# A nanobody interface on serine O-acetyltransferase

## The target surface

The nanobody covers a stretch of short strands and connecting loops on serine O-acetyltransferase from Francisella orientalis. The surface offers exposed backbone groups, several nonpolar side chains and some acidic residues. Every structure and binding effect described here is computed, and none has been measured at the bench.

Target sequence: MVIGETAVVGNYVSLYHGVTLRSSGNPKLRHTKRHPTVEDEVIIGAGTKILGNITIGKHCRVSPNSVLMESMEPYTTALPIQIKIVHQLTQKINSAM

Starting nanobody sequence: QVQLVESGGGSVQAGGSLRLSCAASGSTSSINIMAWFRQAPGKGREGVAVIYRGQPIYDAVKGRFTISQDNAKNTLYLQMNSLKPEDTAMYYCAADNREPTGFLFFGARQMDYWGQGTQVTVSS

Co-folded model of the target and the binder:
Amino acid sequence: MVIGETAVVGNYVSLYHGVTLRSSGNPKLRHTKRHPTVEDEVIIGAGTKILGNITIGKHCRVSPNSVLMESMEPYTTALPIQIKIVHQLTQKINSAM
Amino acid sequence: QVQLVESGGGSVQAGGSLRLSCAASGSTSSINIMAWFRQAPGKGREGVAVIYRGQPIYDAVKGRFTISQDNAKNTLYLQMNSLKPEDTAMYYCAADNREPTGFLFFGARQMDYWGQGTQVTVSS
Repeated sequence: MVIGETAVVGNYVSLYHGVTLRSSGNPKLRHTKRHPTVEDEVIIGAGTKILGNITIGKHCRVSPNSVLMESMEPYTTALPIQIKIVHQLTQKINSAM
Repeated sequence: QVQLVESGGGSVQAGGSLRLSCAASGSTSSINIMAWFRQAPGKGREGVAVIYRGQPIYDAVKGRFTISQDNAKNTLYLQMNSLKPEDTAMYYCAADNREPTGFLFFGARQMDYWGQGTQVTVSS
């Protein structure tokens, strides 16, 4: 687990095994608030990397083994989705007729 | 536009079961995401289960609730088993036409269409 020096972690937060709260690595942001803020009651799944000066809102849930680089509104769940290629192939087959 | 109407709520003792239904009507052919949310008193509205293009992809309560869909009737279901008092809440059906790339962000502000809600009350 790695927690960057400007990271802020709220109350009742669960950070599972291997979670990382880091900066984006932009050298122009040295000496600034550049790490994530994780608000109260957030759960971050194992191995997930939260990168940059973003805010994870109250009561959010983040899937394991993910890379998150954008803020989340409170009471939001981040789930990975990866099905688009199969849909395109089906459409090409149907239109060839 | 899409209209959503929930039914099946009620009172039940702890350990019991309920099945919620959500009838969808209107322009439903473009809906990719359907979901159940709940809101307990003093809490925010939180996602409970979501189905993406007919595939259940999230269950907040580790297998006690099962989301399903009957596409022939445009009906979404939530089978709720082993109910606990902490499941007491207003339950909402929600729908959205997003085509996510990478992540699905599943929260109340991302859903375009909502039902009026059905109350579930679980007593000890």

Residues are numbered sequentially along each chain, without an antibody numbering scheme.

In the starting model, the binder's CDR3 runs alongside the target strand T76–P80 and reaches loop residue I81. Binder residues G102, L104 and F106 form backbone-to-backbone hydrogen bonds with target I81, L79 and T77, respectively. Between them, F103 and F105 lay their rings across that strand and the neighbouring one, S66–L68.

From CDR2, Y52 rests on target I81, I57 on L79, and Y58 on T77 and L79. CDR3 residue P100 also meets target I81, while R109 forms a salt bridge with target E73. In the framework, G44 uses its backbone to hydrogen-bond with target Y75.

Each variant is built on the incumbent, the best design so far, and compared with it.

## Around the strand pairing

As a result of Q110D, predicted affinity decreases. Binder Q110, in CDR3, only grazes target E73 and T76, and the variant cannot be placed reliably on the target. Aspartate puts a negative charge near E73, so repulsion is a plausible cause. The starting design remains the incumbent.

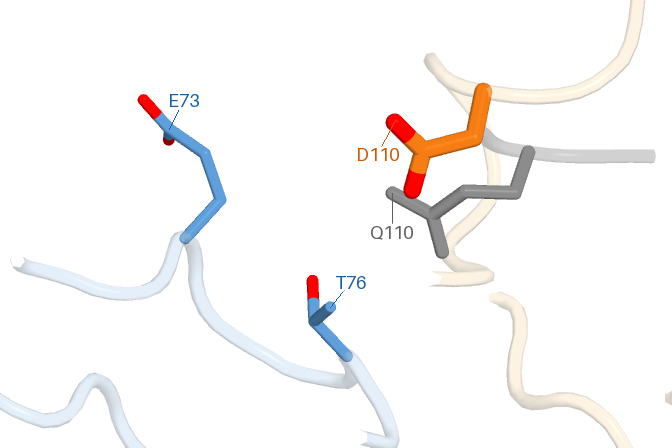
Q110D near target E73 and T76, with the old side chain gray, the new one orange and target residues blue. These views use one predicted model apiece and draw its polar contacts as dashes; the discussion ignores those that don't recur across predictions.

With Y52W + F106K, modelled binding comes out far weaker than for the incumbent. Binder Y52 normally leans on target I81, and F106 both pairs with and packs against target T77. No dependable binding arrangement emerges for the variant. A larger ring at 52 and a charge at 106 arrive together, so the loss cannot be assigned to either, and both are dropped.

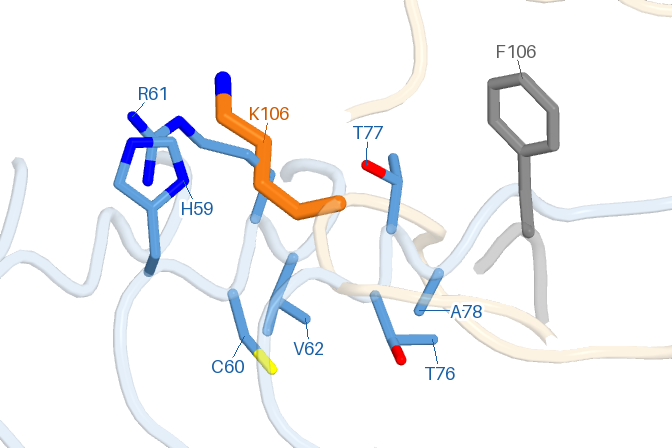
F106K laid onto the incumbent's pose, with target H59–V62 and T76–A78.

For the G102A + L104N variant, computed affinity relative to the incumbent falls sharply. Both binder positions belong to the backbone pairing, and L104 also covers target L79 and I81. The variant has no well-defined position on the target. Alanine restricts the backbone more than glycine does, and asparagine replaces a nonpolar contact with a polar group, but this pair cannot separate the two effects. Neither is kept.

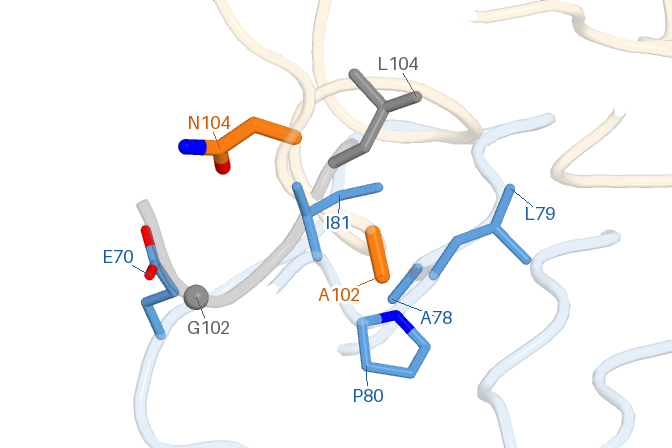
G102A + L104N laid onto the incumbent's pose, with target E70 and A78–I81.

The binder with L104E is expected to bind the target far less avidly than the incumbent, and the swap is discarded. No convincing complex is obtained. Glutamate could in principle make the same backbone bond to target L79, so the side chain is the likely problem. Leucine shields target L79 and I81 from water, whereas a carboxylate is costly to bury against them.

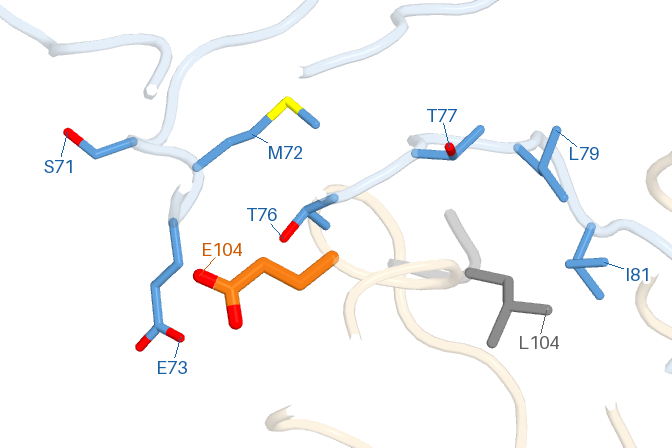
L104E laid onto the incumbent's pose, with nearby target residues including L79 and I81.

F106Y lowers the binder's predicted affinity. The original phenylalanine sits against target T77, while the tyrosine variant's placement is uncertain. Only a hydroxyl has been added, which suggests that this site has little use for extra length or polarity. F106 stays in the incumbent.

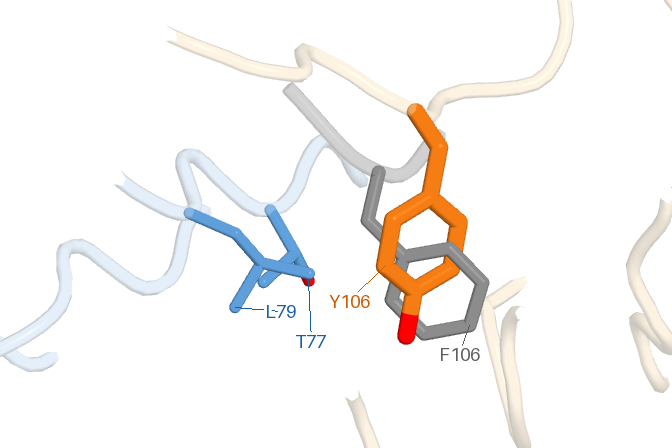
F106Y beside target T77 and L79.

## The V67 patch and the I81 end

Y52W + F103Y is likely a wash for binding, and the incumbent stands. Binder W52 rests on target I81 as tyrosine does. Y103 keeps the contacts with target S66, V67 and P80, gives up A78 and L79, and gains a hydrogen bond to the V67 backbone. Binder F106 also picks up target L79, so gains and losses may cancel. Since W52 is tolerated here, lysine becomes the stronger suspect in Y52W + F106K, although it is not tested alone.

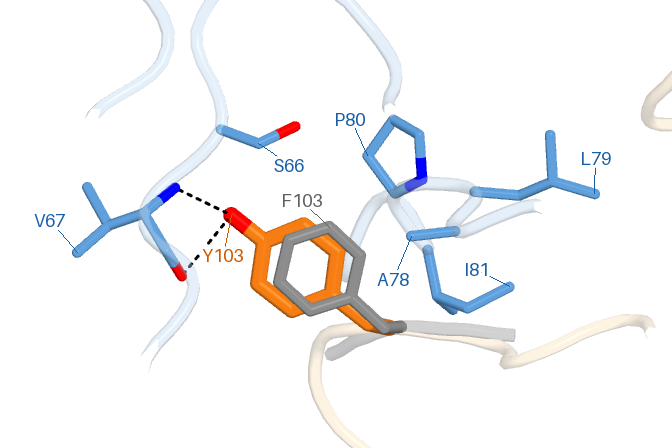
F103Y among target S66, V67 and A78–I81.

As a result of F103A, computed affinity decreases, and the swap is set aside. The phenylalanine ring spans target S66, V67, A78, L79 and P80, and without it the model settles on no trustworthy arrangement. A methyl group cannot reach across both strands. Together with the tolerated tyrosine, this suggests that position 103 needs a large ring.

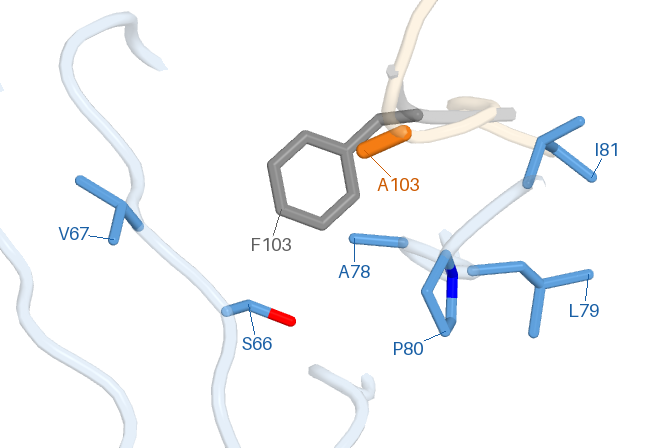
F103A with target S66, V67 and A78–I81.

With G102V, predicted binding comes out weaker than for the incumbent. Binder G102 engages target I81 through its backbone, and the valine variant cannot be positioned with confidence. Valine branches immediately next to the main chain and may crowd this end of the pairing. Glycine is retained.

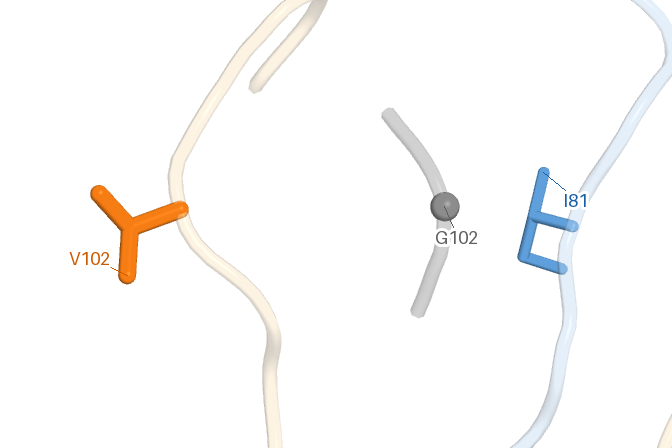
G102V laid onto the incumbent's pose, beside target I81.

For the Y52L + T101D variant, modelled affinity stays about level. Leucine takes over the binder's contact with target I81, and CDR3 position 101 has no lasting target contact as either threonine or aspartate. The new charge apparently lies clear of the interface. The pair is not carried forward.

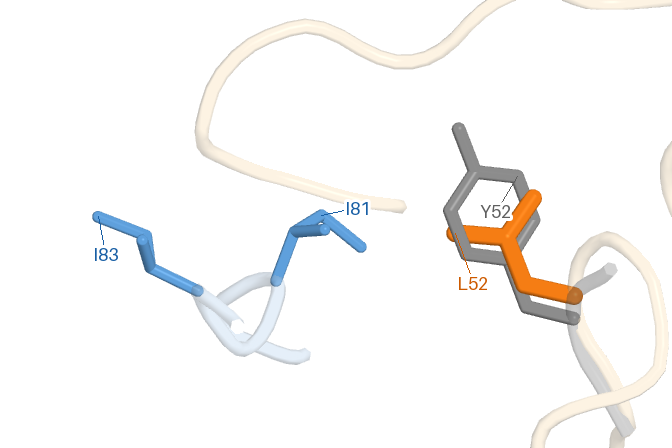
Y52L, from the variant that also carries T101D, with target I81 and I83.

The binder with Y52L alone is expected to bind about as avidly as the incumbent, which stays in place. L52 again meets target I81, while binder F103 loses its contact with target V67 at no evident cost. The contact at position 52 seems to need nonpolar bulk, with no particular preference for an aromatic ring.

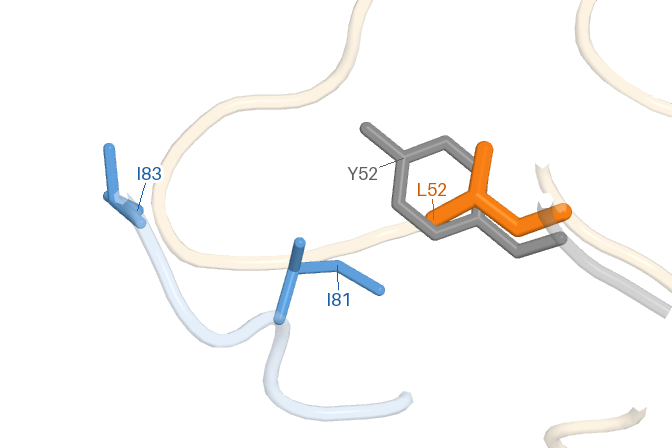
Y52L with target I81 and I83.

## The loop margins and the L79–I81 contact

D112S leaves predicted affinity essentially unchanged. Neither aspartate nor serine at this binder CDR3 position makes sustained contact with the target. Removing a charge away from the interface apparently matters little, and the swap is not adopted.

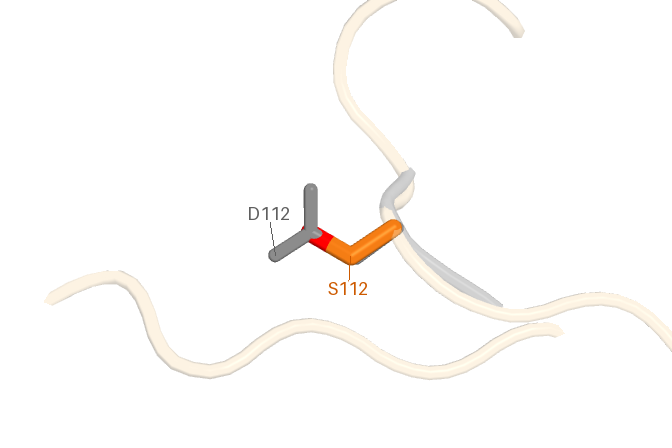
D112S, with no target residue close enough to be drawn.

L104N is likely a major setback for binding and is rejected. The leucine's cover over target L79 and I81 is removed, and no reliable complex is modelled. Asparagine is close to leucine in size and uncharged, so polarity alone appears to be poorly tolerated here. This swap is enough to account for the loss with G102A + L104N, leaving the effect of G102A unknown.

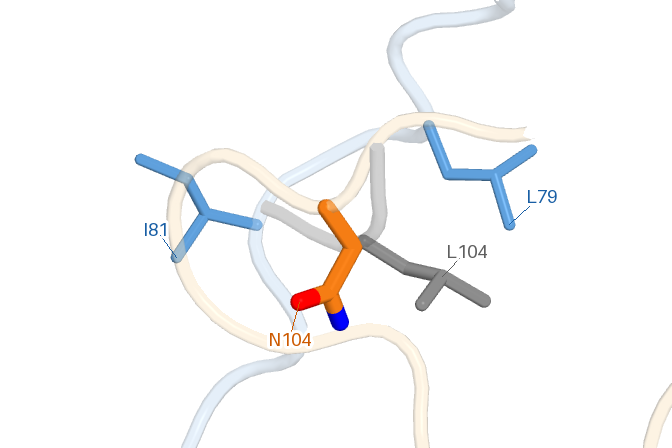
L104N beside target L79 and I81.

As a result of R53G, computed affinity holds roughly steady. Binder position 53, in CDR2, has no persistent target contact before or after the swap. The arginine therefore seems dispensable, but deleting its side chain brings no benefit, and the incumbent is unchanged.

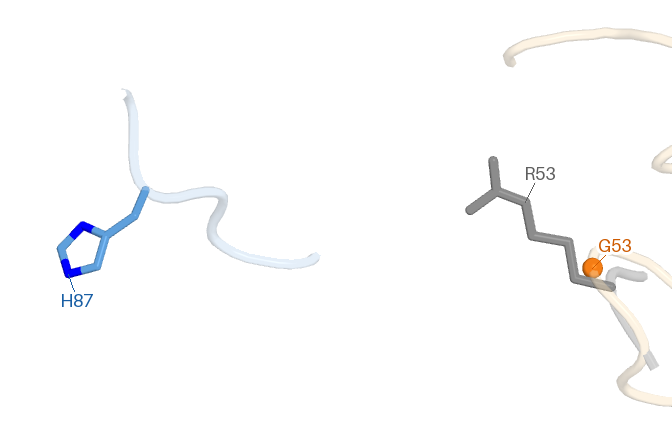
R53G with target H87.

With R53N + G102R, predicted binding comes out stronger than for the incumbent. Binder N53 stays off the target, R102 preserves the backbone bond to target I81, and F106 gains a contact with target L79. Arginine is flexible and unbranched near the backbone, which may let it fit where valine does not. It makes no steady side-chain contact, however, so the contacts do not fully explain the gain, and neither swap is isolated. Both enter the new incumbent.

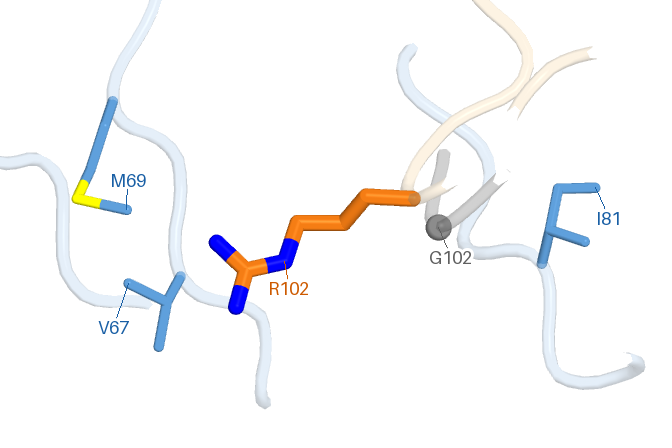
G102R with target V67, M69 and I81.

## The CDR3 core from T76 to I81

For the F106L variant, modelled affinity relative to the incumbent rises. Binder L106 keeps the backbone bond to target T77 but gives up the ring's packing on T77 and L79. Elsewhere, framework residue E46 comes to rest against target Y75. A smaller nonpolar side chain may let the binder seat more comfortably, which would fit the poorer result with tyrosine, though the contacts do not establish this. F106L joins R53N + G102R in the incumbent.

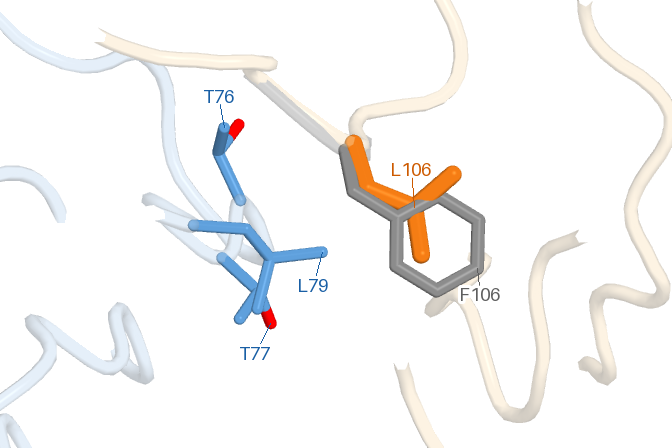
F106L with target T76, T77 and L79.

The binder with F105Y is expected to bind about as avidly as the incumbent. Tyrosine keeps the phenylalanine's contacts with target L68, E70, M72, T76 and A78, and adds a hydrogen bond to E70. Binder E46 meanwhile loses its contact with target Y75. The new bond may do little more than replace bonds to water, and F105 is retained.

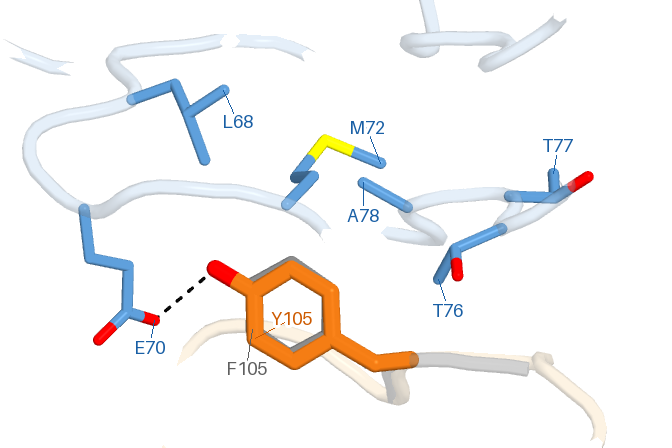
F105Y among target L68, E70, M72 and T76–A78.

T101G + F105Y keeps predicted affinity about the same. Binder position 101 only brushes target I81 as either residue, and Y105 again fills its site and hydrogen-bonds to target E70. Binder F103 gains target L79, while E46 again loses target Y75. The result resembles that of F105Y alone, suggesting that the threonine contributes little. Neither swap is carried forward.

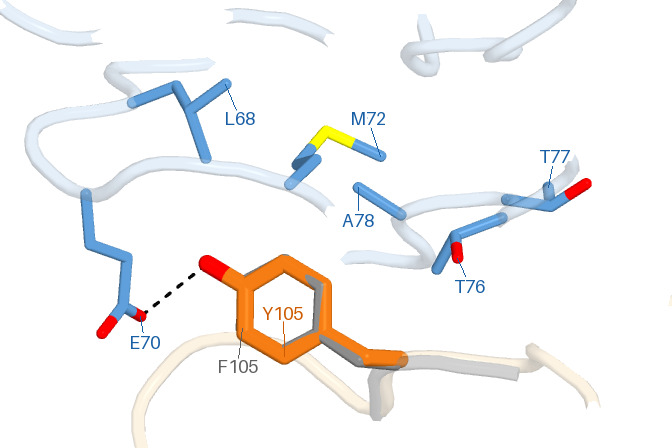
F105Y, from the variant that also carries T101G, with target L68, E70, M72 and T76–A78.

R102W is likely a severe setback for binding, so arginine stays. The incumbent's R102 pairs through its backbone with target I81, whereas the tryptophan variant finds no credible placement. Glycine and arginine both fit at this position, while valine and tryptophan fare poorly. The site may therefore accept a long, flexible chain but not branching or rigid bulk near the backbone.

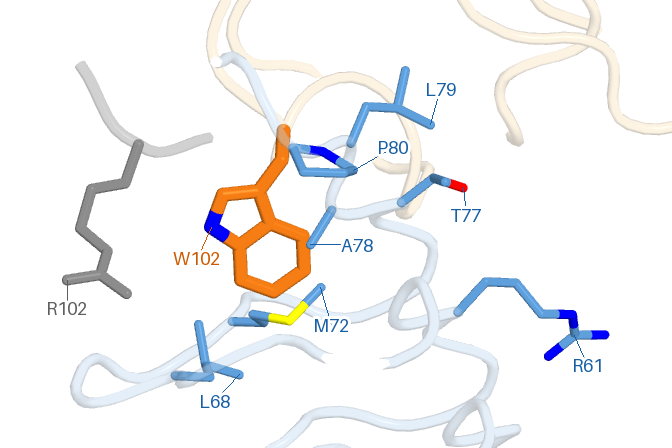
R102W laid onto the incumbent's pose, with target residues including L68, M72 and T77–P80.

As a result of L104R + G107S, predicted affinity decreases. Binder R104 keeps the backbone bond to target L79 and hydrogen-bonds to the V67 backbone, but no longer packs on L79 or I81. S107 rests on target T76, where glycine only skims Y75 and T76.

The binder also shifts on the surface. Its E46 trades target Y75 for a hydrogen bond to H59, I57 moves from target L79 to Q82, Y52 leaves I81, and F103 gains L79. Lost nonpolar cover would be consistent with the other swaps at 104, although G107S may contribute. The pair is not kept.

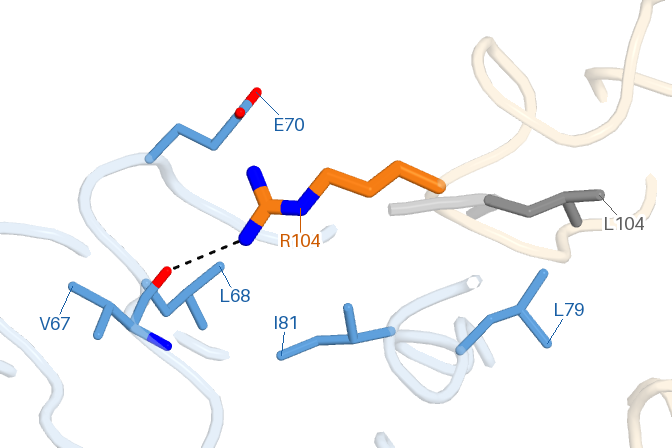
L104R with target V67, L68, E70, L79 and I81.

## The complete interface

The best design overall carries R53N + G102R + F106L. It is predicted to bind far better than the starting nanobody, although its modelled interface is only moderately certain.

Final nanobody sequence: QVQLVESGGGSVQAGGSLRLSCAASGSTSSINIMAWFRQAPGKGREGVAVIYNGQPIYDAVKGRFTISQDNAKNTLYLQMNSLKPEDTAMYYCAADNREPTRFLFLGARQMDYWGQGTQVTVSS

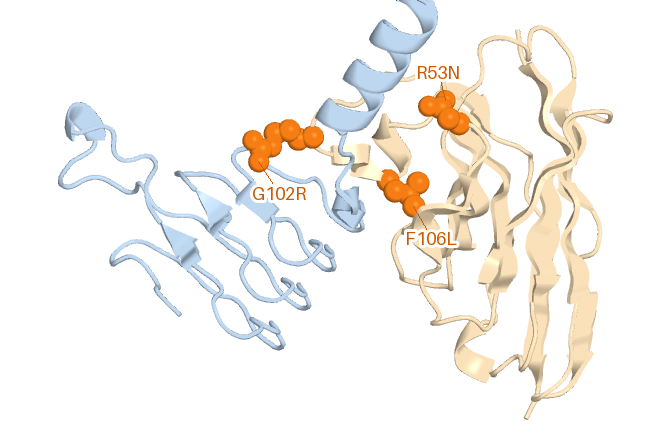
The whole final complex, with the target pale blue, the binder pale orange and side chains that differ from the start as orange spheres.

The predictions favor a CDR3 that pairs through the backbone of positions 102, 104 and 106 with target I81, L79 and T77. They favor leucine at 104 over target L79 and I81, and aromatic rings at 103 and 105 across the neighbouring strands, where tyrosine brings no clear advantage. At 106, leucine is preferred to phenylalanine. Position 102 accepts glycine or arginine, with arginine's benefit seen only alongside N53.

Around this core, nonpolar bulk at binder position 52 suffices against target I81, and positions 53, 101 and 112 appear permissive. The packing of binder I57, Y58 and P100 and the salt bridge from R109 to target E73 persist in the final model, though none is tested directly.

The predictions disfavor polar or charged residues at 104, alanine at 103, valine or tryptophan at 102, tyrosine and probably lysine at 106, and aspartate at 110 near target E73. On this surface they favor well-fitted nonpolar side chains around an intact backbone pairing, with little reward for added side-chain hydrogen bonds.